Side-chain choices in a minibinder for a Bacteroidota acyl-CoA thioesterase

The target is an acyl-CoA thioesterase from Bacteroidota.

Target sequence: MKKSKQENSTLKFSHQIRVRFNEVDSMHVVWHGNYVKYFEDGREAFGRAFDLSYLDAKKHGFAIPIVKMSLEYKLPLRYGEVATIETIYLNSRAAKIVFSYRIKNENGQTVCTGETTQVFTNSEVGDMSLNLPEFYKDWKQKHGLLYD

Starting binder sequence: SSEAFRRVLRALDGFRRLGARIRGKEVPAPDSPYLKPVWVVESETLSPEIKRRVEEALSRFSEIAINADDDEYERAAEEAARELERLLRRARQ

Folding the sequences together gives this model.
């Protein structure tokens, strides 16, 4: 049976950052907690590029809180280095947004990987949505990601 | 979108027609930096046992939905649907 996913089901966006002085620790490498912020930068850039941002959800009455995050550290980054954050959308049937992240140094080597899962909550009462929000279903259809 | 998931939604509507309010929340977990899905059922007509089991079925399904791939999601939806339909039949008797 042919899967409903297509090549563009691997929607991704690359965003560059330069490591700031205040992002490194006493060992002269990026402190591990700052990689969460780099994931946020990548996720924000993806949202702007594909119209799936926090503000897009908010205008339809939803917040999209992170409920799960994982990271794996592979190589250090140092002050002044330019890193590329690749944010990859992982499609699913459930009412969630899953992103995978890959951060590469200037040499193209992977320095960190991660994954986040977000869910939809009603902005006014905070209740979590079990249904796929209509705007998210429309977004999936626009990008050829709708399973049915 | 799945048939099993649509059955879950129909069962929840059945409980709502019996006067239940069903709400999902993310709550802090003391041993984890992550939020966990928790479902709460408020009703004056449902027995405490039925309320608890509906809450447990939805919370379990939601946790699997957050963590699982699509195949596991479909199996979890099927399990939740069967349990919720069974509980709804008990509640109507």
């Amino acid at each position: 049976m042919k899967k409903s996913k297509q090549e563009n089901s691997t929607l991704k966006f690359s965003h560059q950052i330069r490591v700031r002085f205040n992002e490194v620790d006493s060992m002269h490498v990026v402190w591990h907690g700052n990689y969460v912020k780099y994931f946020e930068d990548g996720r924000e850039a993806f949202g702007r590029a594909f119209d799936l941002s926090y503000l897009d959800a908010k205008k339809h009455g939803f917040a999209i809180p992170i409920v799960k995050m994982s990271l794996e550290y592979k190589l250090p980054l140092r002050y002044g280095e330019v890193a590329t954050i690749e944010t990859i959308y992982l499609n699913s049937r459930a009412a969630k947004i899953v992103f995978s992240y890959r951060i590469k140094n200037e040499n193209g080597q992977t320095v960190c990987t991660g994954e986040t899962t977000q869910v939809f909550t009603n902005s006014e009462v905070g209740d979590m949505s079990l249904n796929l929000p209509e705007f998210y279903k429309d977004w999936k259809q626009k990008h050829g990601l709708l399973y049915d | 979108s799945s048939e099993a998931f649509r059955r879950v939604l129909r069962a929840l509507d059945g409980f709502r027609r019996l006067g239940a309010r069903i709400r999902g929340k993310e709550v802090p977990a003391p041993d984890s930096p992550y939020l966990k899905p928790v479902w709460v059922v408020e009703s004056e007509t449902l027995s405490p046992e039925i309320k608890r089991r509906v809450e447990e079925a939805l919370s379990r399904f939601s946790e699997i939905a957050i963590n699982a791939d699509d195949d596991e999601y479909e199996r979890a939806a099927e399990e939740a649907a069967r349990e919720l339909e069974r509980l709804l039949r008990r509640a109507r008797q």

All structures here are predicted, and the binding changes come from a computational model judging them, not from measurements.

Binder K51, in helix 2, has no lasting contact with the target. With the starting design as the reference, what does the mutation K51A do?

Result: Predicted binding is reduced, and the reference stays. The variant cannot be placed reliably on the target, which the contacts do not explain.

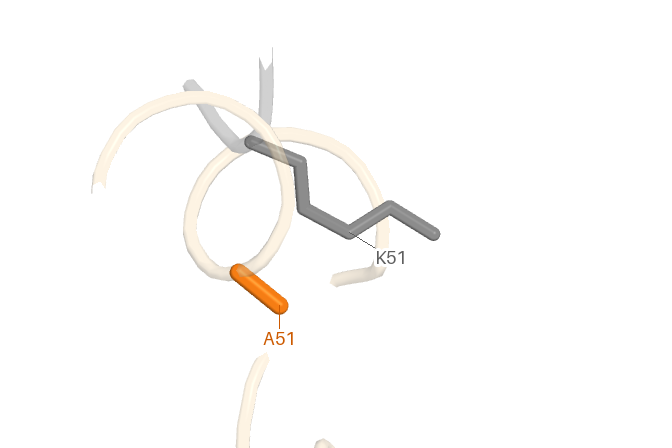
K51A, with no target residue near enough to draw; close-ups show the old side chain in gray, the new one in orange and target residues in blue. Each close-up shows one of several predicted models, with close polar atoms joined by dashes; some don't hold up in repeat predictions, and the text doesn't count them.

Binder A65, also in helix 2, hydrogen-bonds through its backbone to target K96. How does the much larger side chain of A65W fare?

Result: It comes out behind in the prediction, with no dependable binding position. The indole may need more room than is available with the backbone so close to the target.

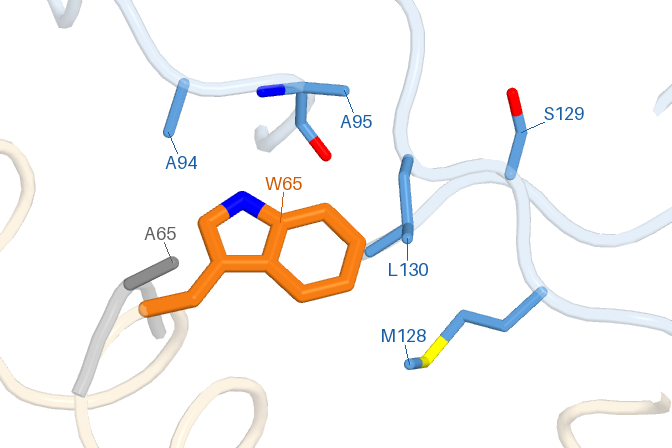
A65W, with target A94, A95, M128, S129 and L130.

In strand 1, binder E26 lies against target V119 and M128. What happens with E26P?

Result: Predicted binding is greatly improved, and this variant becomes the reference. The proline rests on target T121 and M128. A compact, uncharged ring probably suits this largely nonpolar patch better than a carboxylate, and it may also steady the backbone.

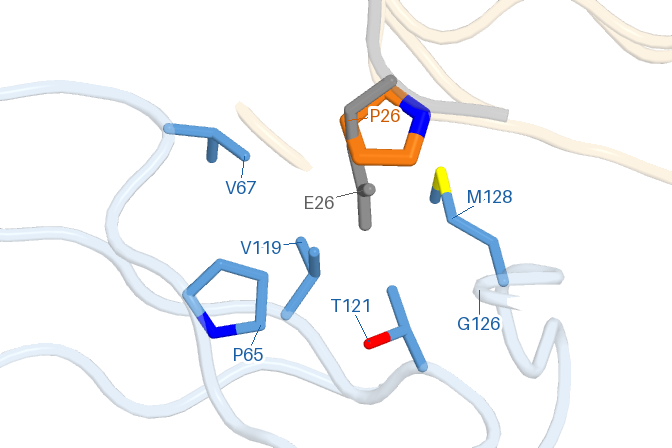
E26P, with target V67, V119, T121 and M128 among its neighbors.

Binder F5, in helix 1, sits against target L130 and N131. What is the effect of adding a hydroxyl through F5Y?

Result: The calculation strongly disfavors it. The tyrosine hydrogen-bonds to the backbone of target L130, and binder D70 gains a bond to target S92, but the original packing at position 5 is gone. That packing seems to be worth more than the new bonds.

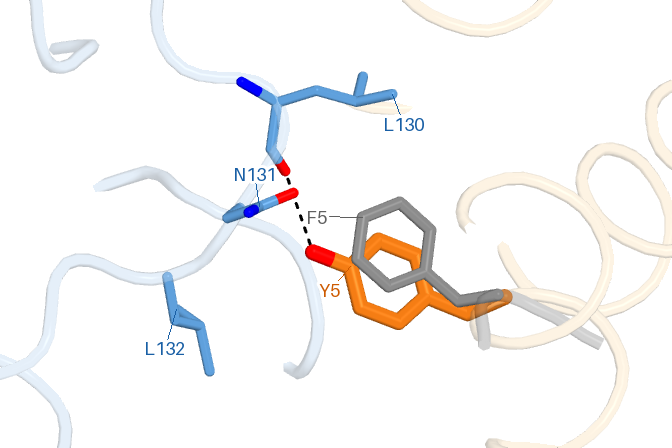
F5Y, with target L130, N131 and L132.

Binder A68, in a loop, makes a backbone hydrogen bond to target K96. Where does A68L rank?

Result: It falls behind the reference in the prediction. The backbone bond survives, but contacts shift elsewhere: for example, binder P26 leaves target M128, and binder Y34 trades target K68 for target I66. The leucine adds no packing of its own, so the cost may be indirect.

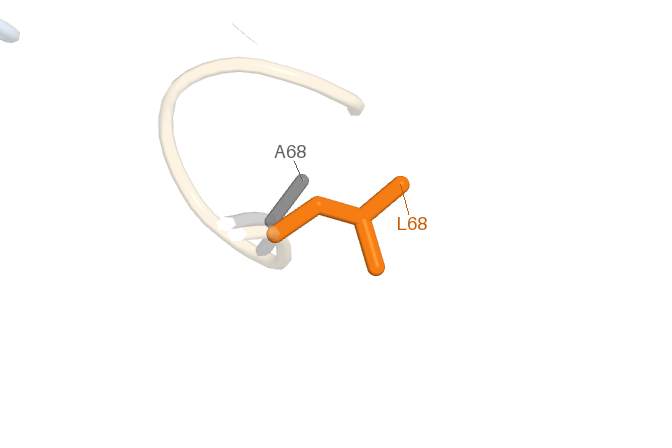
A68L, with no target residue close enough to be drawn.

From helix 2, binder I66 nestles against target V67 and V119 while its backbone bonds to target K96. What follows from I66Y?

Result: Predicted binding is sharply reduced, and the binder's placement becomes uncertain. The two valines likely offer a snug aliphatic site that a long aromatic ring with a polar tip cannot fit.

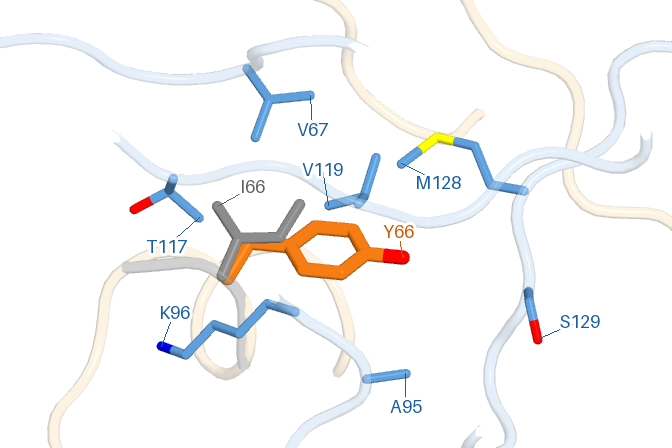
I66Y, with nearby target residues including V67, K96, T117 and V119.

Binder F61, in helix 2, leans on target L130. How does F61Y compare?

Result: This step is disfavored by the calculation. The ring still meets target L130, and binder D70 gains a hydrogen bond to target S92, so the contacts show no clear cause. Bringing an unpaired hydroxyl into nonpolar surroundings is one possible cost.

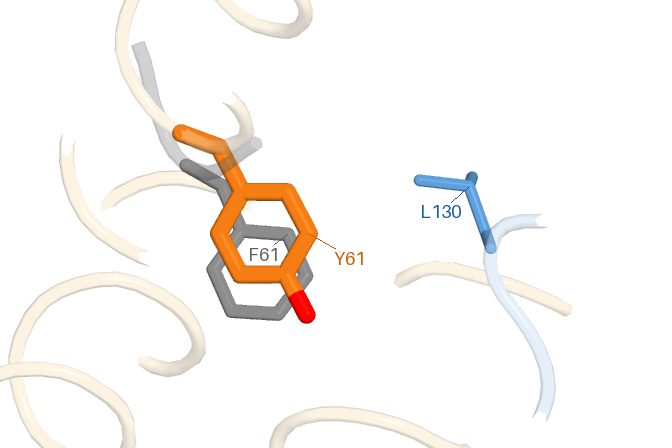
F61Y, beside target L130.

Binder N67, at the end of helix 2, hydrogen-bonds to target K68. What does N67W change?

Result: The variant comes out far behind in the prediction and has no reliable docked arrangement. Tryptophan lacks the amide oxygen that can accept a bond from lysine, and its bulk may also be hard to accommodate.

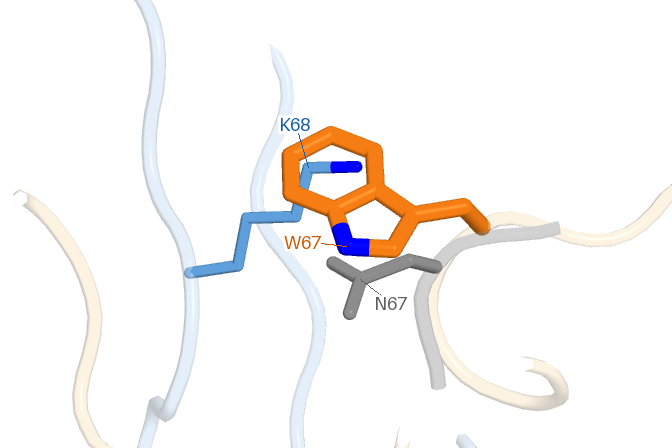
N67W, overlaid on the reference pose, with target K68.

In the reference, binder loop residue Y34 rests against target K68. How does the calculation treat Y34D?

Result: It is strongly favored and joins E26P in the new reference. The aspartate still lies against target K68. Its negative charge plausibly complements the lysine, although no salt bridge appears in the model.

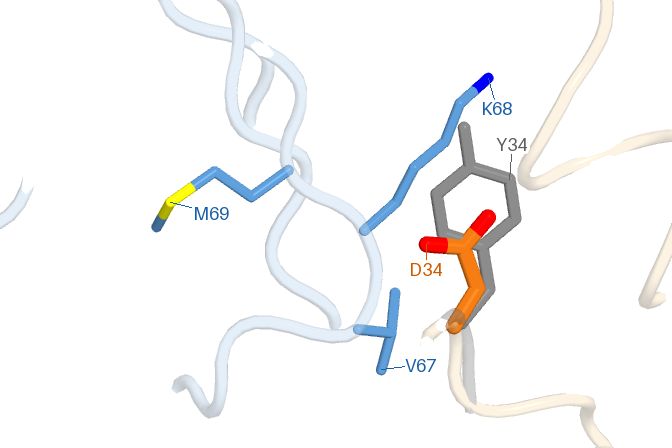
Y34D, with target V67, K68 and M69.

Binder K25, in strand 1, only grazes target G126, D127 and M128 in this reference. What comes of K25V?

Result: Predicted binding is reduced, so the lysine stays. The valine makes just slight contact with target D127 and M128. Although valine generally suits strands, it may be too short to replace what lysine offers near this acidic loop.

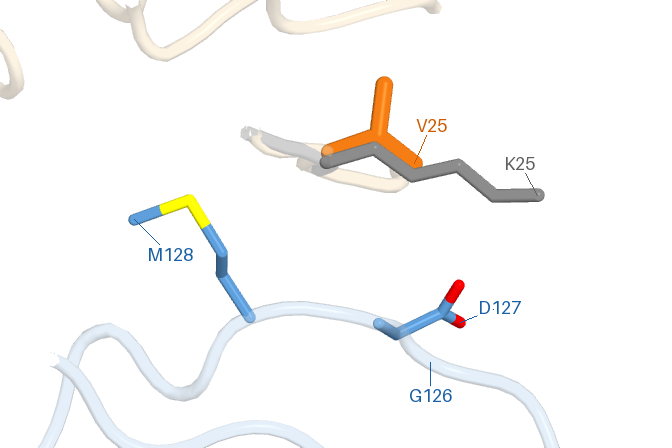
K25V, with target G126, D127 and M128.

In helix 3, binder Y73 covers target R93 and A94. What does Y73L do there?

Result: It lands far behind in the prediction, and no trustworthy complex emerges. The broad ring probably gives the arginine and alanine a surface that the shorter, branched leucine cannot supply.

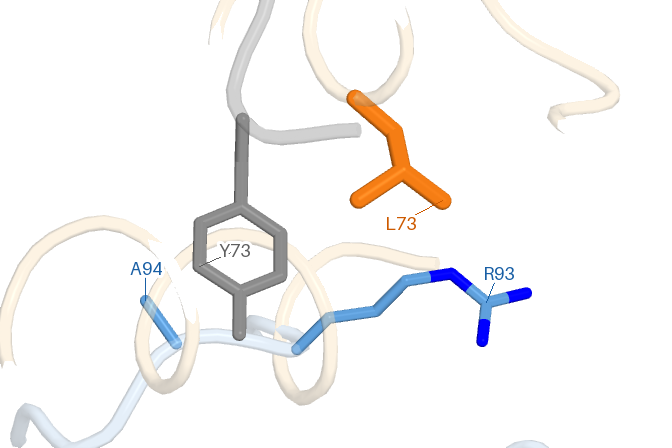
Y73L, overlaid on the reference pose, with target R93 and A94.

Binder F5 still contacts target L130 and N131. What happens when F5M replaces its ring with a flexible chain?

Result: Predicted binding is improved, and F5M is carried into the reference. Methionine keeps both packing contacts, though binder D70 loses its hydrogen bond to target Y147. A pliable nonpolar chain may fit this surface better than either phenylalanine or tyrosine.

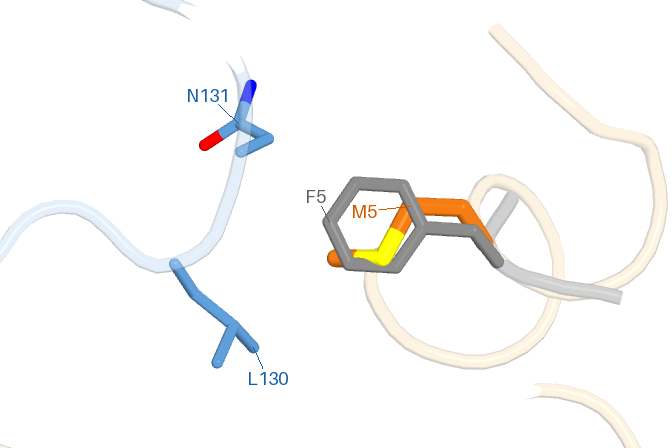
F5M, with target L130 and N131.

In the updated reference, binder K25 forms a salt bridge with target D127 and a hydrogen bond to the backbone of target V125. How does K25Y fare?

Result: Predicted binding is essentially unchanged, and the reference keeps its lysine. The tyrosine lies along target G126 and D127. This packing may offset the lost polar contacts in a way the smaller valine cannot.

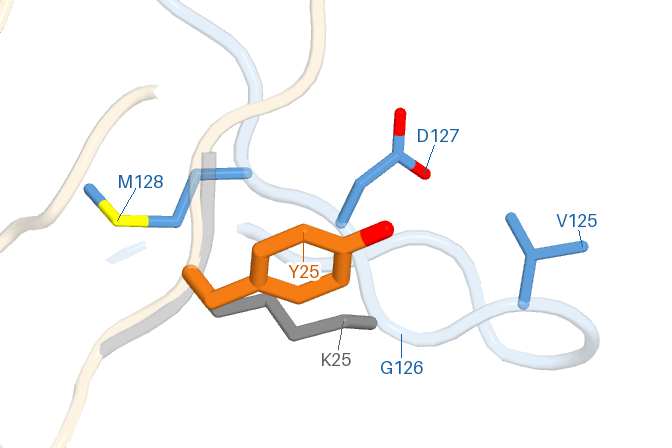
K25Y, with target V125, G126, D127 and M128.

Binder L58, in helix 2, just brushes target L130. What is the effect of enlarging it through L58W?

Result: This step is heavily disfavored by the calculation. The tryptophan does pack against target L130, but the binder shifts. Despite some gains elsewhere, it loses the backbone bond from its G24 to target M128, along with the packing of its M5 on target N131 and its R23 on target D127. The added bulk seems to push the binder out of register.

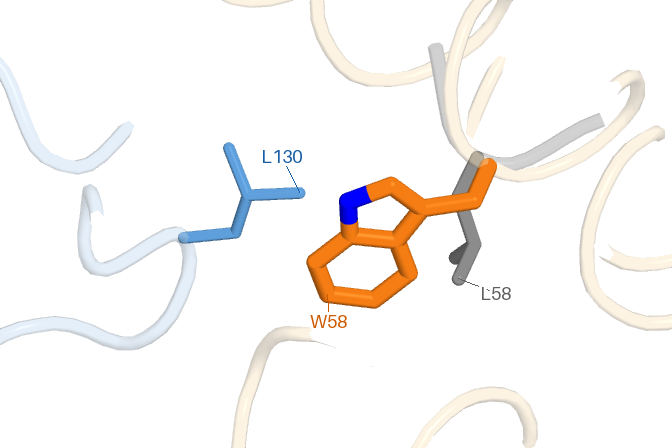
L58W, beside target L130.

Binder I66 continues to sit on target V67 and V119, with its backbone bonded to target K96. What does introducing a charge through I66D do?

Result: Predicted binding is greatly reduced, with no convincing placement on the target. Even with a lysine nearby, burying a carboxylate against two valines is likely costly. Together with I66Y, this suggests that the site selects for both shape and nonpolar character.

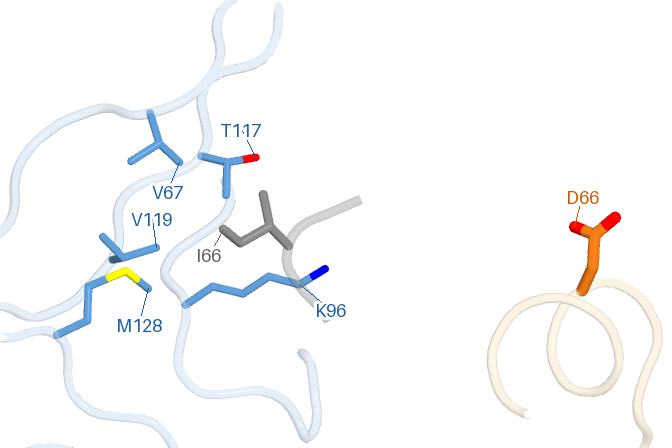
I66D, overlaid on the reference pose, with target V67, K96, T117, V119 and M128.

Binder L12, in helix 1, makes only glancing contact with target L130. Where does L12F leave the design?

Result: It comes out far behind in the prediction and is not kept. The phenylalanine finds no stable target contact, and the binder moves. Its D70 regains the bond to target Y147, but its G24 and K25 lose their polar links to target M128, V125 and D127. The ring may disturb the binder's own packing.

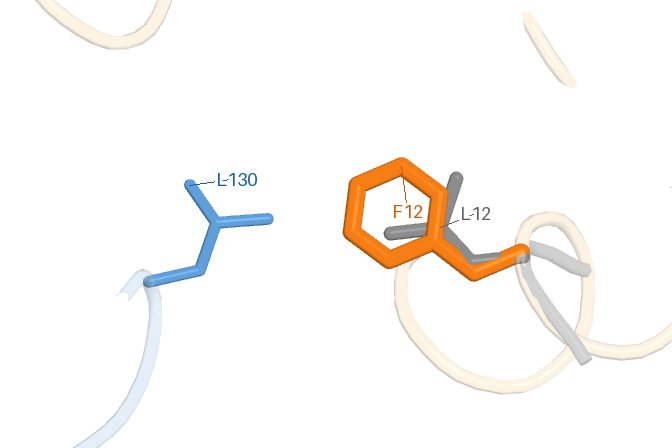
L12F, with target L130.

The best design overall carries F5M, E26P and Y34D. Its predicted binding is far better than that of the start, and its interface is modelled with confidence.

Final binder sequence: SSEAMRRVLRALDGFRRLGARIRGKPVPAPDSPDLKPVWVVESETLSPEIKRRVEEALSRFSEIAINADDDEYERAAEEAARELERLLRRARQ

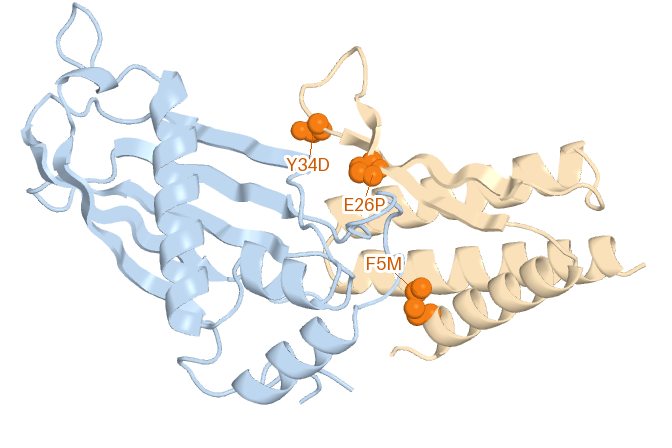
The final complex, with the target in pale blue, the binder in pale orange and the side chains that differ from the start as orange spheres.

The predictions favor a binder that covers target M128, L130 and N131 with nonpolar side chains, here M5, L9, P26, P37, W39 and F61. Methionine is preferred to either ring tried at binder position 5, and proline to glutamate at 26. Backbone hydrogen bonds from binder G24 to target M128 and from binder L35 to target V67 align the strands. Binder position 66 favors isoleucine against target V67 and V119, and position 73 favors tyrosine over target R93 and A94.

Around this packing, the favored design matches the target's charges. Binder R23 and K25 meet target D127, with tyrosine about as good at 25. Binder D34 and N67 meet target K68, and binder D70 and E74 meet target R93. Alanine is preferred to the larger residues tried at binder positions 65 and 68, whose backbones engage target K96.

The calculation argues against extra bulk at binder positions 12, 58 and 65 through 68, added hydroxyls at 5 and 61, aspartate at 66, valine at 25 and leucine at 73. It also prefers lysine to alanine at 51, so a residue without a steady target contact is not necessarily free to change.